# Design review: a minibinder for a carboxymuconolactone decarboxylase family protein

The starting design was a 70-residue minibinder with two helices and a C-terminal tail, modelled against a carboxymuconolactone decarboxylase family protein from an Alphaproteobacteria bacterium.

Target sequence: MNRWLLTKLLEWGKTQIGDVNMDYAYHLRDVAPSRLWRFSMIKVVEGNRKFTPADAYHTAGMAAAMVEDCGPCVQIHVNLALKDGVGADVLRALAARQLDKVPPHVALAFRYGEAVSRGEMADDMRDAIRKLWGEKGLIELAFVIATARFYPGLKRGLGFAHTCERVVVNDRVTPTAKVA

Starting binder: SDEKYREAMRAIDDDIARVERLIAAVRSSGSRGSRGSRDDLEALAAELEELRGLRPVVKLMHRLNLPPFQ

This is the structural model for those sequences.
Amino acid sequence: MNRWLLTKLLEWGKTQIGDVNMDYAYHLRDVAPSRLWRFSMIKVVEGNRKFTPADAYHTAGMAAAMVEDCGPCVQIHVNLALKDGVGADVLRALAARQLDKVPPHVALAFRYGEAVSRGEMADDMRDAIRKLWGEKGLIELAFVIATARFYPGLKRGLGFAHTCERVVVNDRVTPTAKVA
Amino acid sequence: SDEKYREAMRAIDDDIARVERLIAAVRSSGSRGSRGSRDDLEALAAELEELRGLRPVVKLMHRLNLPPFQ
Repeated sequence: MNRWLLTKLLEWGKTQIGDVNMDYAYHLRDVAPSRLWRFSMIKVVEGNRKFTPADAYHTAGMAAAMVEDCGPCVQIHVNLALKDGVGADVLRALAARQLDKVPPHVALAFRYGEAVSRGEMADDMRDAIRKLWGEKGLIELAFVIATARFYPGLKRGLGFAHTCERVVVNDRVTPTAKVA
Repeated sequence: SDEKYREAMRAIDDDIARVERLIAAVRSSGSRGSRGSRDDLEALAAELEELRGLRPVVKLMHRLNLPPFQ
């Protein structure tokens, strides 16, 4: 696989996720290029948001990334949420884990993402999510949580982990709460 | 953006064409059937298979508006 070609793919990806640390992806380009393009299929497995509101969907993924203590991962979730129309004030409150300052359905999605990522019981939260968005909405949130946790695990395994200390929301630096 | 996507697709197509030309060149040389020639063709065929696997994935991710990396 041509190194120049994979660089073009990484450049394309950066236009969509923003300026975040992607050193692990450039390492894969250099050492295991077949792994790099194949692992992009994780986003295809995640799929598009269709059954849940944007604020709940991105909150679930963001919570998972915060539990995994991955700073670049949280930043990507914030950047994608902004592109999908989630309000900056909601994202800042979520970064600080100020769940009393977000809509109840967003707080539910955050607690669900946390519980799933920690391996905790989530039966009541799943029931509430089914009531709001149906079984297809629950499946959609479960998938975004699972795929959100893939990247932190891979980065830790490769030695490219970065802790979650702060996130930038519309050019404002916000300290991130400890959720682990 | 659409510009970076089009550059990526062009790069893939250019690379497929390059590998196809190299395969043709190795096959037309006078060393056909040698161990070195068979090893070269095997590596080029593997690269072509990788490029042909990659192309529909990039197209699908663009169509679905999905970032290729995270």

The binder's first helix lay along the target's N-terminal helix, touching Trp4, Leu5 and Trp12. Its second helix reached across target Leu9, Trp37, Met41 and Val44, and its tail ran past target Gly13 and Phe39 toward Ile76 and Tyr151. All structures and effects on binding described here came from computation, not experiment.

## The tail and the polar contacts of the helices

Swapping binder proline 68 to phenylalanine gave a far better predicted binder. Proline had rested on target Trp12 and Gly13. Phenylalanine kept Trp12, reached Leu9, Trp37 and Ser40, and made a backbone hydrogen bond to target Gln16. The larger ring probably filled a hydrophobic space between the target's helices, although contacts also shifted elsewhere, including a new salt bridge from binder Glu7 to target Lys8. Phe68 was carried forward.

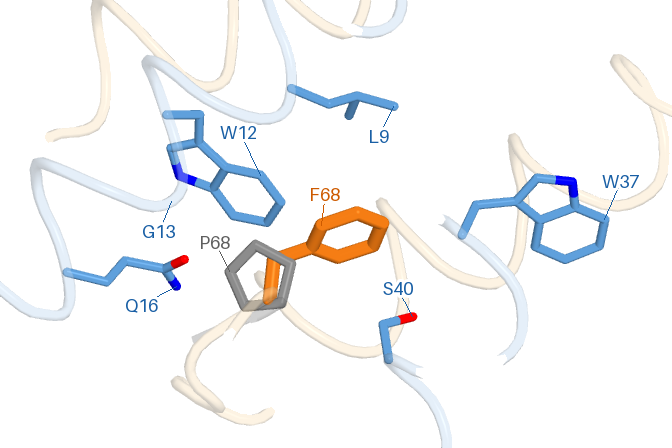
Proline 68 to phenylalanine, with the old side chain gray, the new one orange, and target residues including Leu9, Trp12 and Trp37 blue. Only one of the repeated predictions is pictured each time, with dashes for its possible hydrogen bonds; the text counts only contacts that most of the models share.

Changing binder glutamine 70 to arginine made a far poorer predicted binder than the best design so far. Glutamine had hydrogen-bonded to target Lys43 and His77. Arginine kept the His77 bond and gained a salt bridge to target Glu46, but put its positive charge beside Lys43. Repulsion and added bulk may have outweighed the new pairing, and Gln70 stayed.

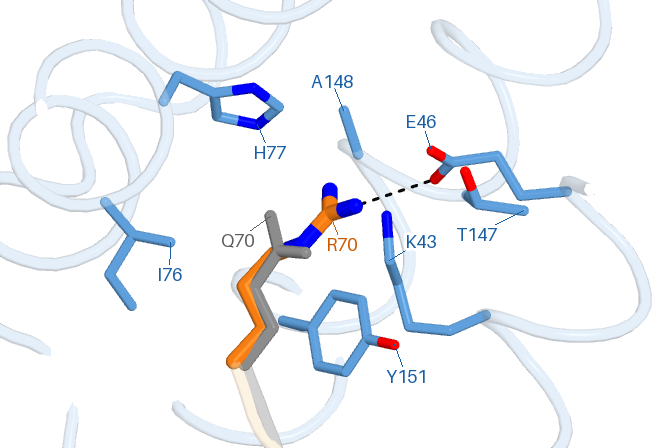
Glutamine 70 to arginine, with target Lys43, Glu46, His77 and Tyr151.

The mutant combining binder lysine 4 to glutamate with proline 67 to asparagine was also a far poorer predicted binder. Lys4 had formed a salt bridge with target Glu11 and touched Trp12 and Thr15, while Pro67 lay against target Lys43. The mutant could not be placed reliably, so its contacts were unknown. An acid facing Glu11 or a floppier tail could each have contributed.

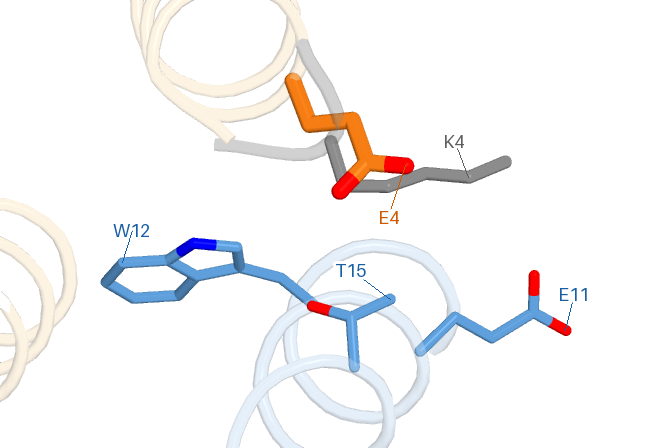
Lysine 4 to glutamate, with target Glu11, Trp12 and Thr15.

Together, binder alanine 8 to leucine and glutamate 50 to leucine produced a poorer predicted binder. Leu8 added contact with target Trp12, but binder Lys4 lost both that tryptophan and its salt bridge. Leu50 settled against target Met1, Pro33 and Ser34, giving up glutamate's hydrogen bonds to Ser34 and Trp37 and its salt bridge to Arg38. Losing these polar partners was a plausible cost, though neither swap was tested alone.

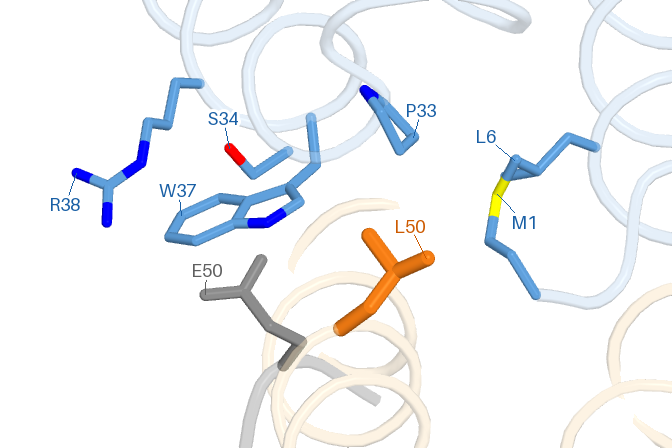
Glutamate 50 to leucine, with target Met1, Pro33, Ser34, Trp37 and Arg38.

Binder phenylalanine 69 to valine yielded a better predicted binder. Valine kept target Leu10 and Met22 and picked up Gly13, while the ring's contacts with Leu9, Leu36 and Phe39 disappeared. Nearby, binder Pro67 gained target Gln16, and Gln70 lost its bond to target His77. The contacts did not readily explain the gain, but a compact side chain may have let the tail settle more comfortably. Val69 joined Phe68 in the best design so far.

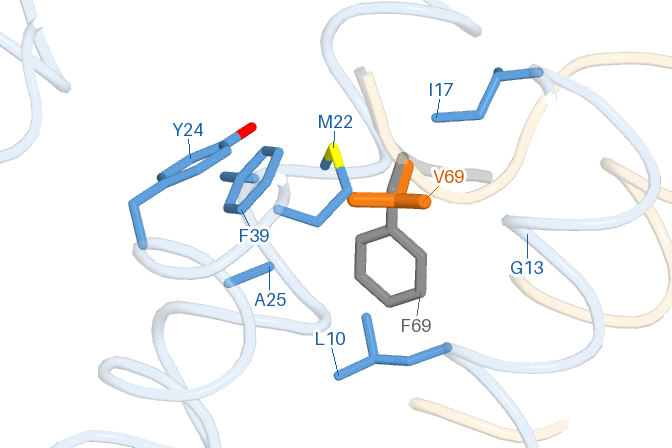
Phenylalanine 69 to valine, with target Leu10, Gly13, Met22 and Phe39.

Swapping binder glutamine 70 to serine left predicted binding about the same. Serine still touched target Tyr151 and made a backbone hydrogen bond to Tyr24, but no longer reached Lys43 or Ile76. Glutamine's longer reach therefore seemed to add little. The swap was not kept.

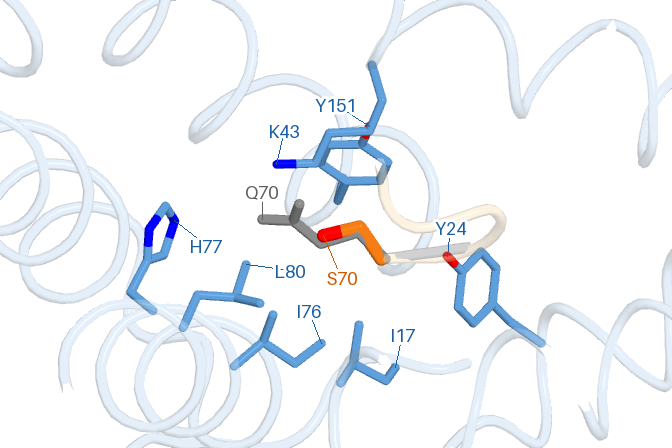
Glutamine 70 to serine, with target Tyr24, Lys43, Ile76 and Tyr151.

## The helix faces around target Trp12 and Trp37

Pairing binder valine 57 to leucine with histidine 62 to lysine made a better predicted binder. Both positions kept their target partners: Trp37 and Met41 for residue 57, and Trp12 for residue 62. Elsewhere, binder Asp15 gained packing against target Leu5, Glu50 did so against target Trp37, and Phe68 added a backbone hydrogen bond to target Ser40. Leucine may have filled its site more fully, and lysine can lie favorably along an aromatic ring, but neither could be credited separately. Both were carried forward.

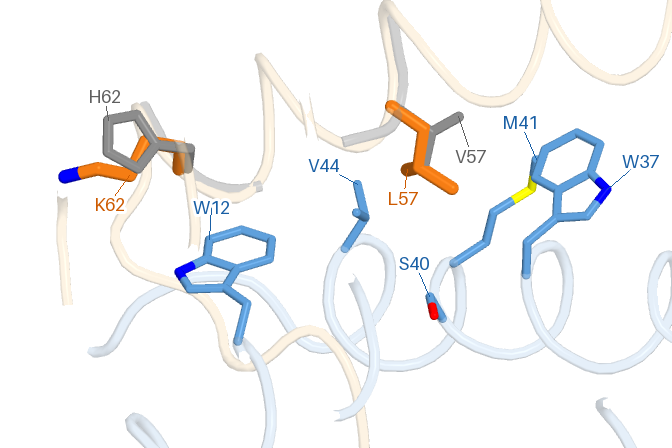
Valine 57 to leucine and histidine 62 to lysine, with target Trp12, Trp37 and Met41.

Pairing binder isoleucine 12 to valine with valine 58 to leucine gave a poorer predicted binder than the best design so far. Val12 still touched target Leu5, whereas Leu58 kept target Leu9 but lost Trp12. The recently gained Asp15 packing and Phe68 backbone bond also vanished from the binder. Leucine might have fitted awkwardly beside the tryptophan, though this mutant alone could not separate the swaps.

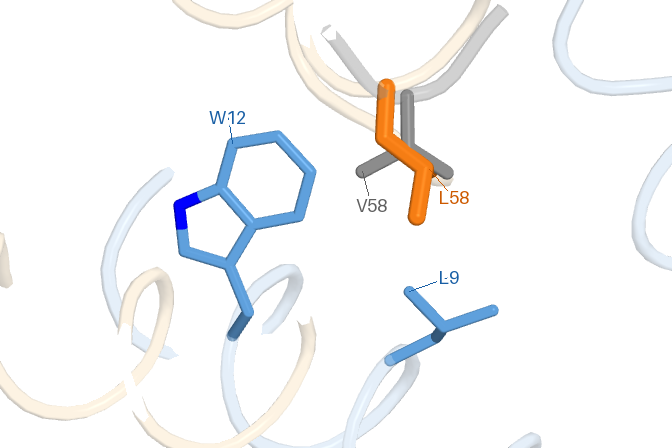
Valine 58 to leucine, with target Leu9 and Trp12.

Changing binder tyrosine 5 to phenylalanine made no appreciable difference to predicted binding. Either ring lay against target Trp12, which suggested that the hydroxyl group contributed little. Tyr5 was retained.

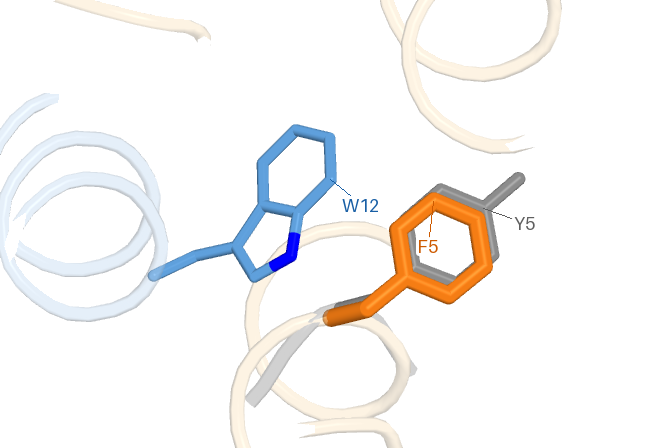
Tyrosine 5 to phenylalanine, with target Trp12.

The binder methionine 61 to leucine mutant was a comparable predicted binder. Methionine had sat against target Ser40 and Val44, while the shorter, branched leucine only grazed those residues, Trp12 and Lys43. Close packing here appeared dispensable, or was offset by small shifts in the tail. Met61 remained.

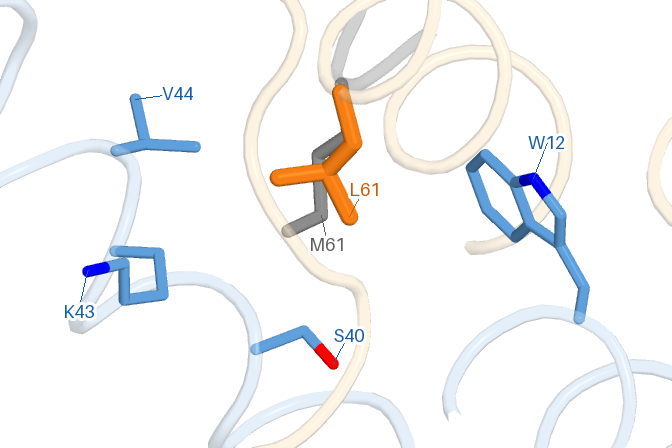
Methionine 61 to leucine, with target Trp12, Ser40, Lys43 and Val44.

## The tail tip and the helix edges

Swapping binder glutamine 70 to tryptophan resulted in a poorer predicted binder. The backbone bond to target Tyr24 survived, but the side chain left Lys43, Ile76 and Tyr151 for a hydrophobic patch of target Leu10, Met22, Ala25, Leu36 and Phe39. The ring was perhaps too large for the original site. Taken with arginine and serine, this suggested that the position tolerated shrinking more readily than growth.

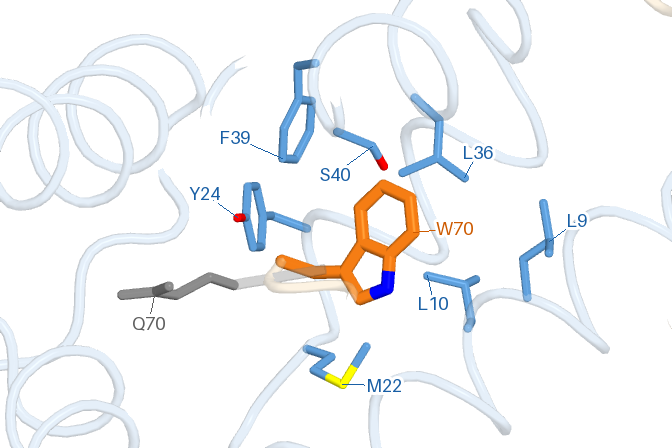
Glutamine 70 to tryptophan, with target Leu10, Met22, Tyr24, Leu36 and Phe39.

With binder aspartate 15 changed to threonine, predicted binding was essentially level. Threonine stayed against target Leu5 but lost aspartate's hydrogen bond and packing with Asn2. That bond may have been worth little, as is common where water competes for polar groups. The swap was not adopted.

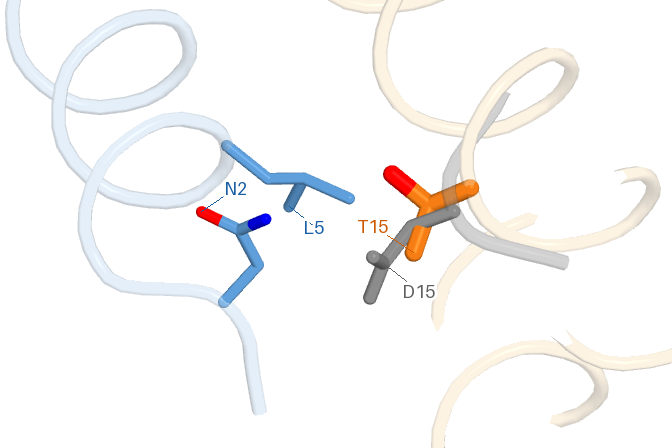
Aspartate 15 to threonine, with target Asn2 and Leu5.

Binder leucine 64 to glutamine likewise gave a similar predicted binder. Both residues hydrogen-bonded to target Asn48 through the backbone, which probably explained why a polar side chain could replace a hydrophobic one. Leu64 stayed.

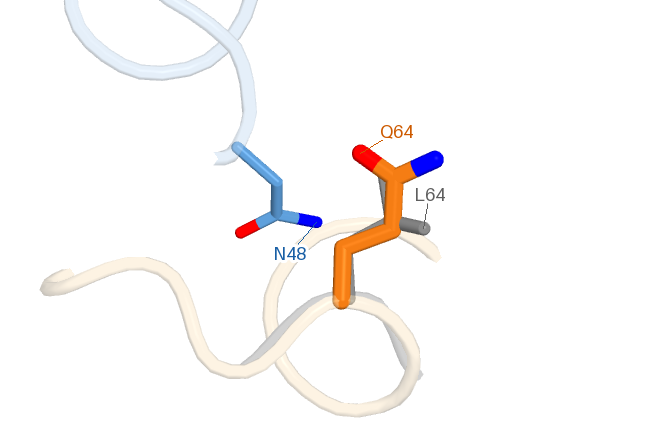
Leucine 64 to glutamine, with target Asn48.

## Along the target's N-terminal helix

On its own, binder isoleucine 12 to valine left predicted binding about unchanged and was not kept. Isoleucine had rested on target Leu5, while valine only brushed Leu5 and Leu9. This tolerance pointed to valine 58 to leucine, alone or in combination, as the likely source of the earlier double mutant's loss.

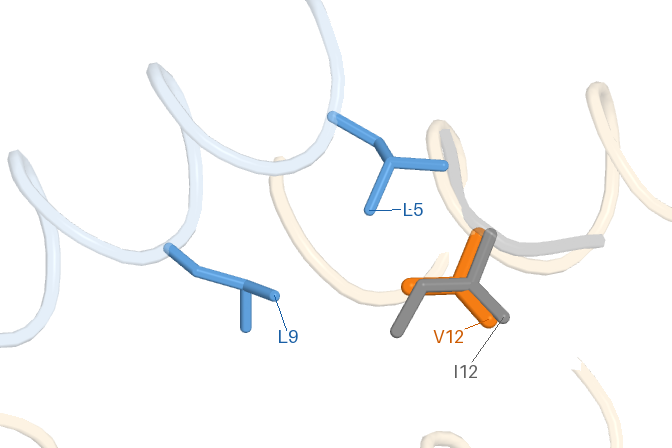
Isoleucine 12 to valine, with target Leu5 and Leu9.

A mutant carrying binder alanine 11 to leucine and leucine 60 to phenylalanine was a poorer predicted binder. Leu11 added target Lys8 to its Trp4 and Leu5 contacts, and Phe60 pressed against target Val44, which leucine had scarcely reached. However, binder Lys4 lost target Thr15, and Asp15 lost target Leu5. The added bulk may have nudged the first helix out of position, but the responsible swap was not identified.

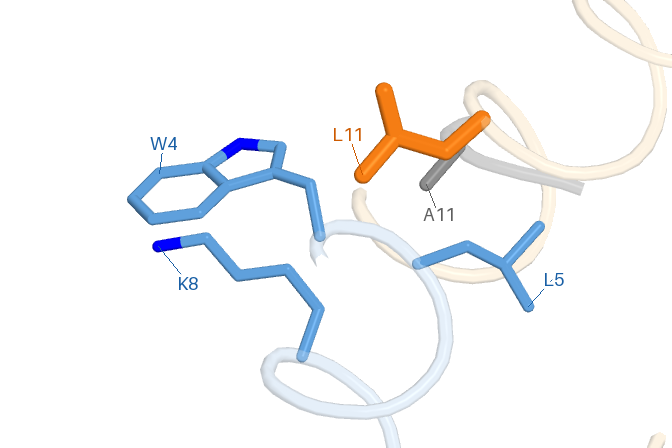
Alanine 11 to leucine, with target Trp4, Leu5 and Lys8.

Changing binder tyrosine 5 to methionine produced a far poorer predicted binder. Methionine still touched target Trp12, but farther along the helix, binder Ala11 and Asp15 both lost contact with target Leu5. Since phenylalanine had been tolerated, a flat aromatic ring probably braced the helix against Trp12 in a way that a flexible chain could not.

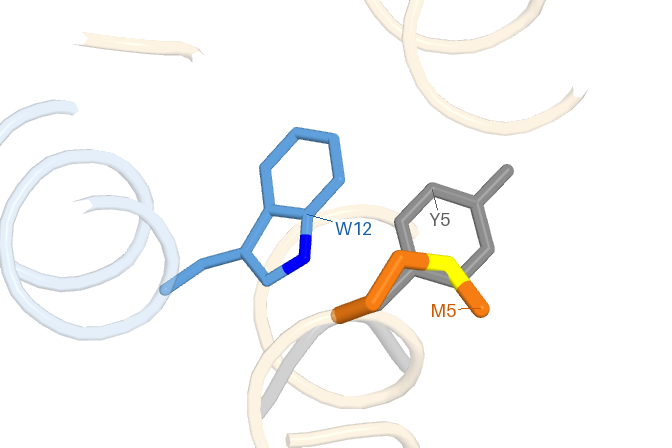
Tyrosine 5 to methionine, with target Trp12.

## The whole interface

The best design overall carried four swaps: valine 57 to leucine, histidine 62 to lysine, proline 68 to phenylalanine and phenylalanine 69 to valine. It was a far better predicted binder than the starting design, with a confidently modelled interface.

Final binder: SDEKYREAMRAIDDDIARVERLIAAVRSSGSRGSRGSRDDLEALAAELEELRGLRPLVKLMKRLNLPFVQ

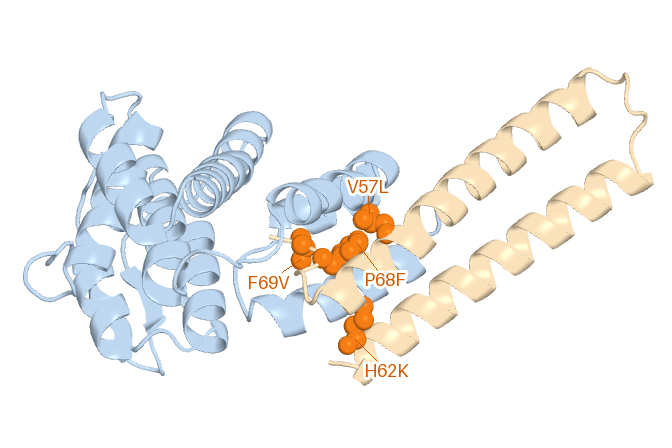
The final complex, with the target pale blue, the binder pale orange, and side chains that differ from the start as orange spheres.

The predictions favored a binder that covered the hydrophobic surface around target Leu9, Trp12 and Trp37. The clearest preferences were aromatic rings at binder positions 68 and 5, along with a compact valine at 69. On the second helix, Leu57 and Lys62 were favored as a pair, and valine appeared to suit position 58. Binder Lys4 and Glu50 matched the charges of target Glu11 and Arg38 and seemed worth preserving, although each was changed only in a double mutant.

Binder positions 12, 15, 61 and 64 accepted the swaps tried without benefit, and position 70 did about equally well with glutamine or serine. The predictions argued against arginine or tryptophan at 70, removing the ring at 5, and enlarging 11 and 60 together. Extra contact did not reliably improve predicted binding, which appeared to depend more on matching each side chain's shape and charge to its site.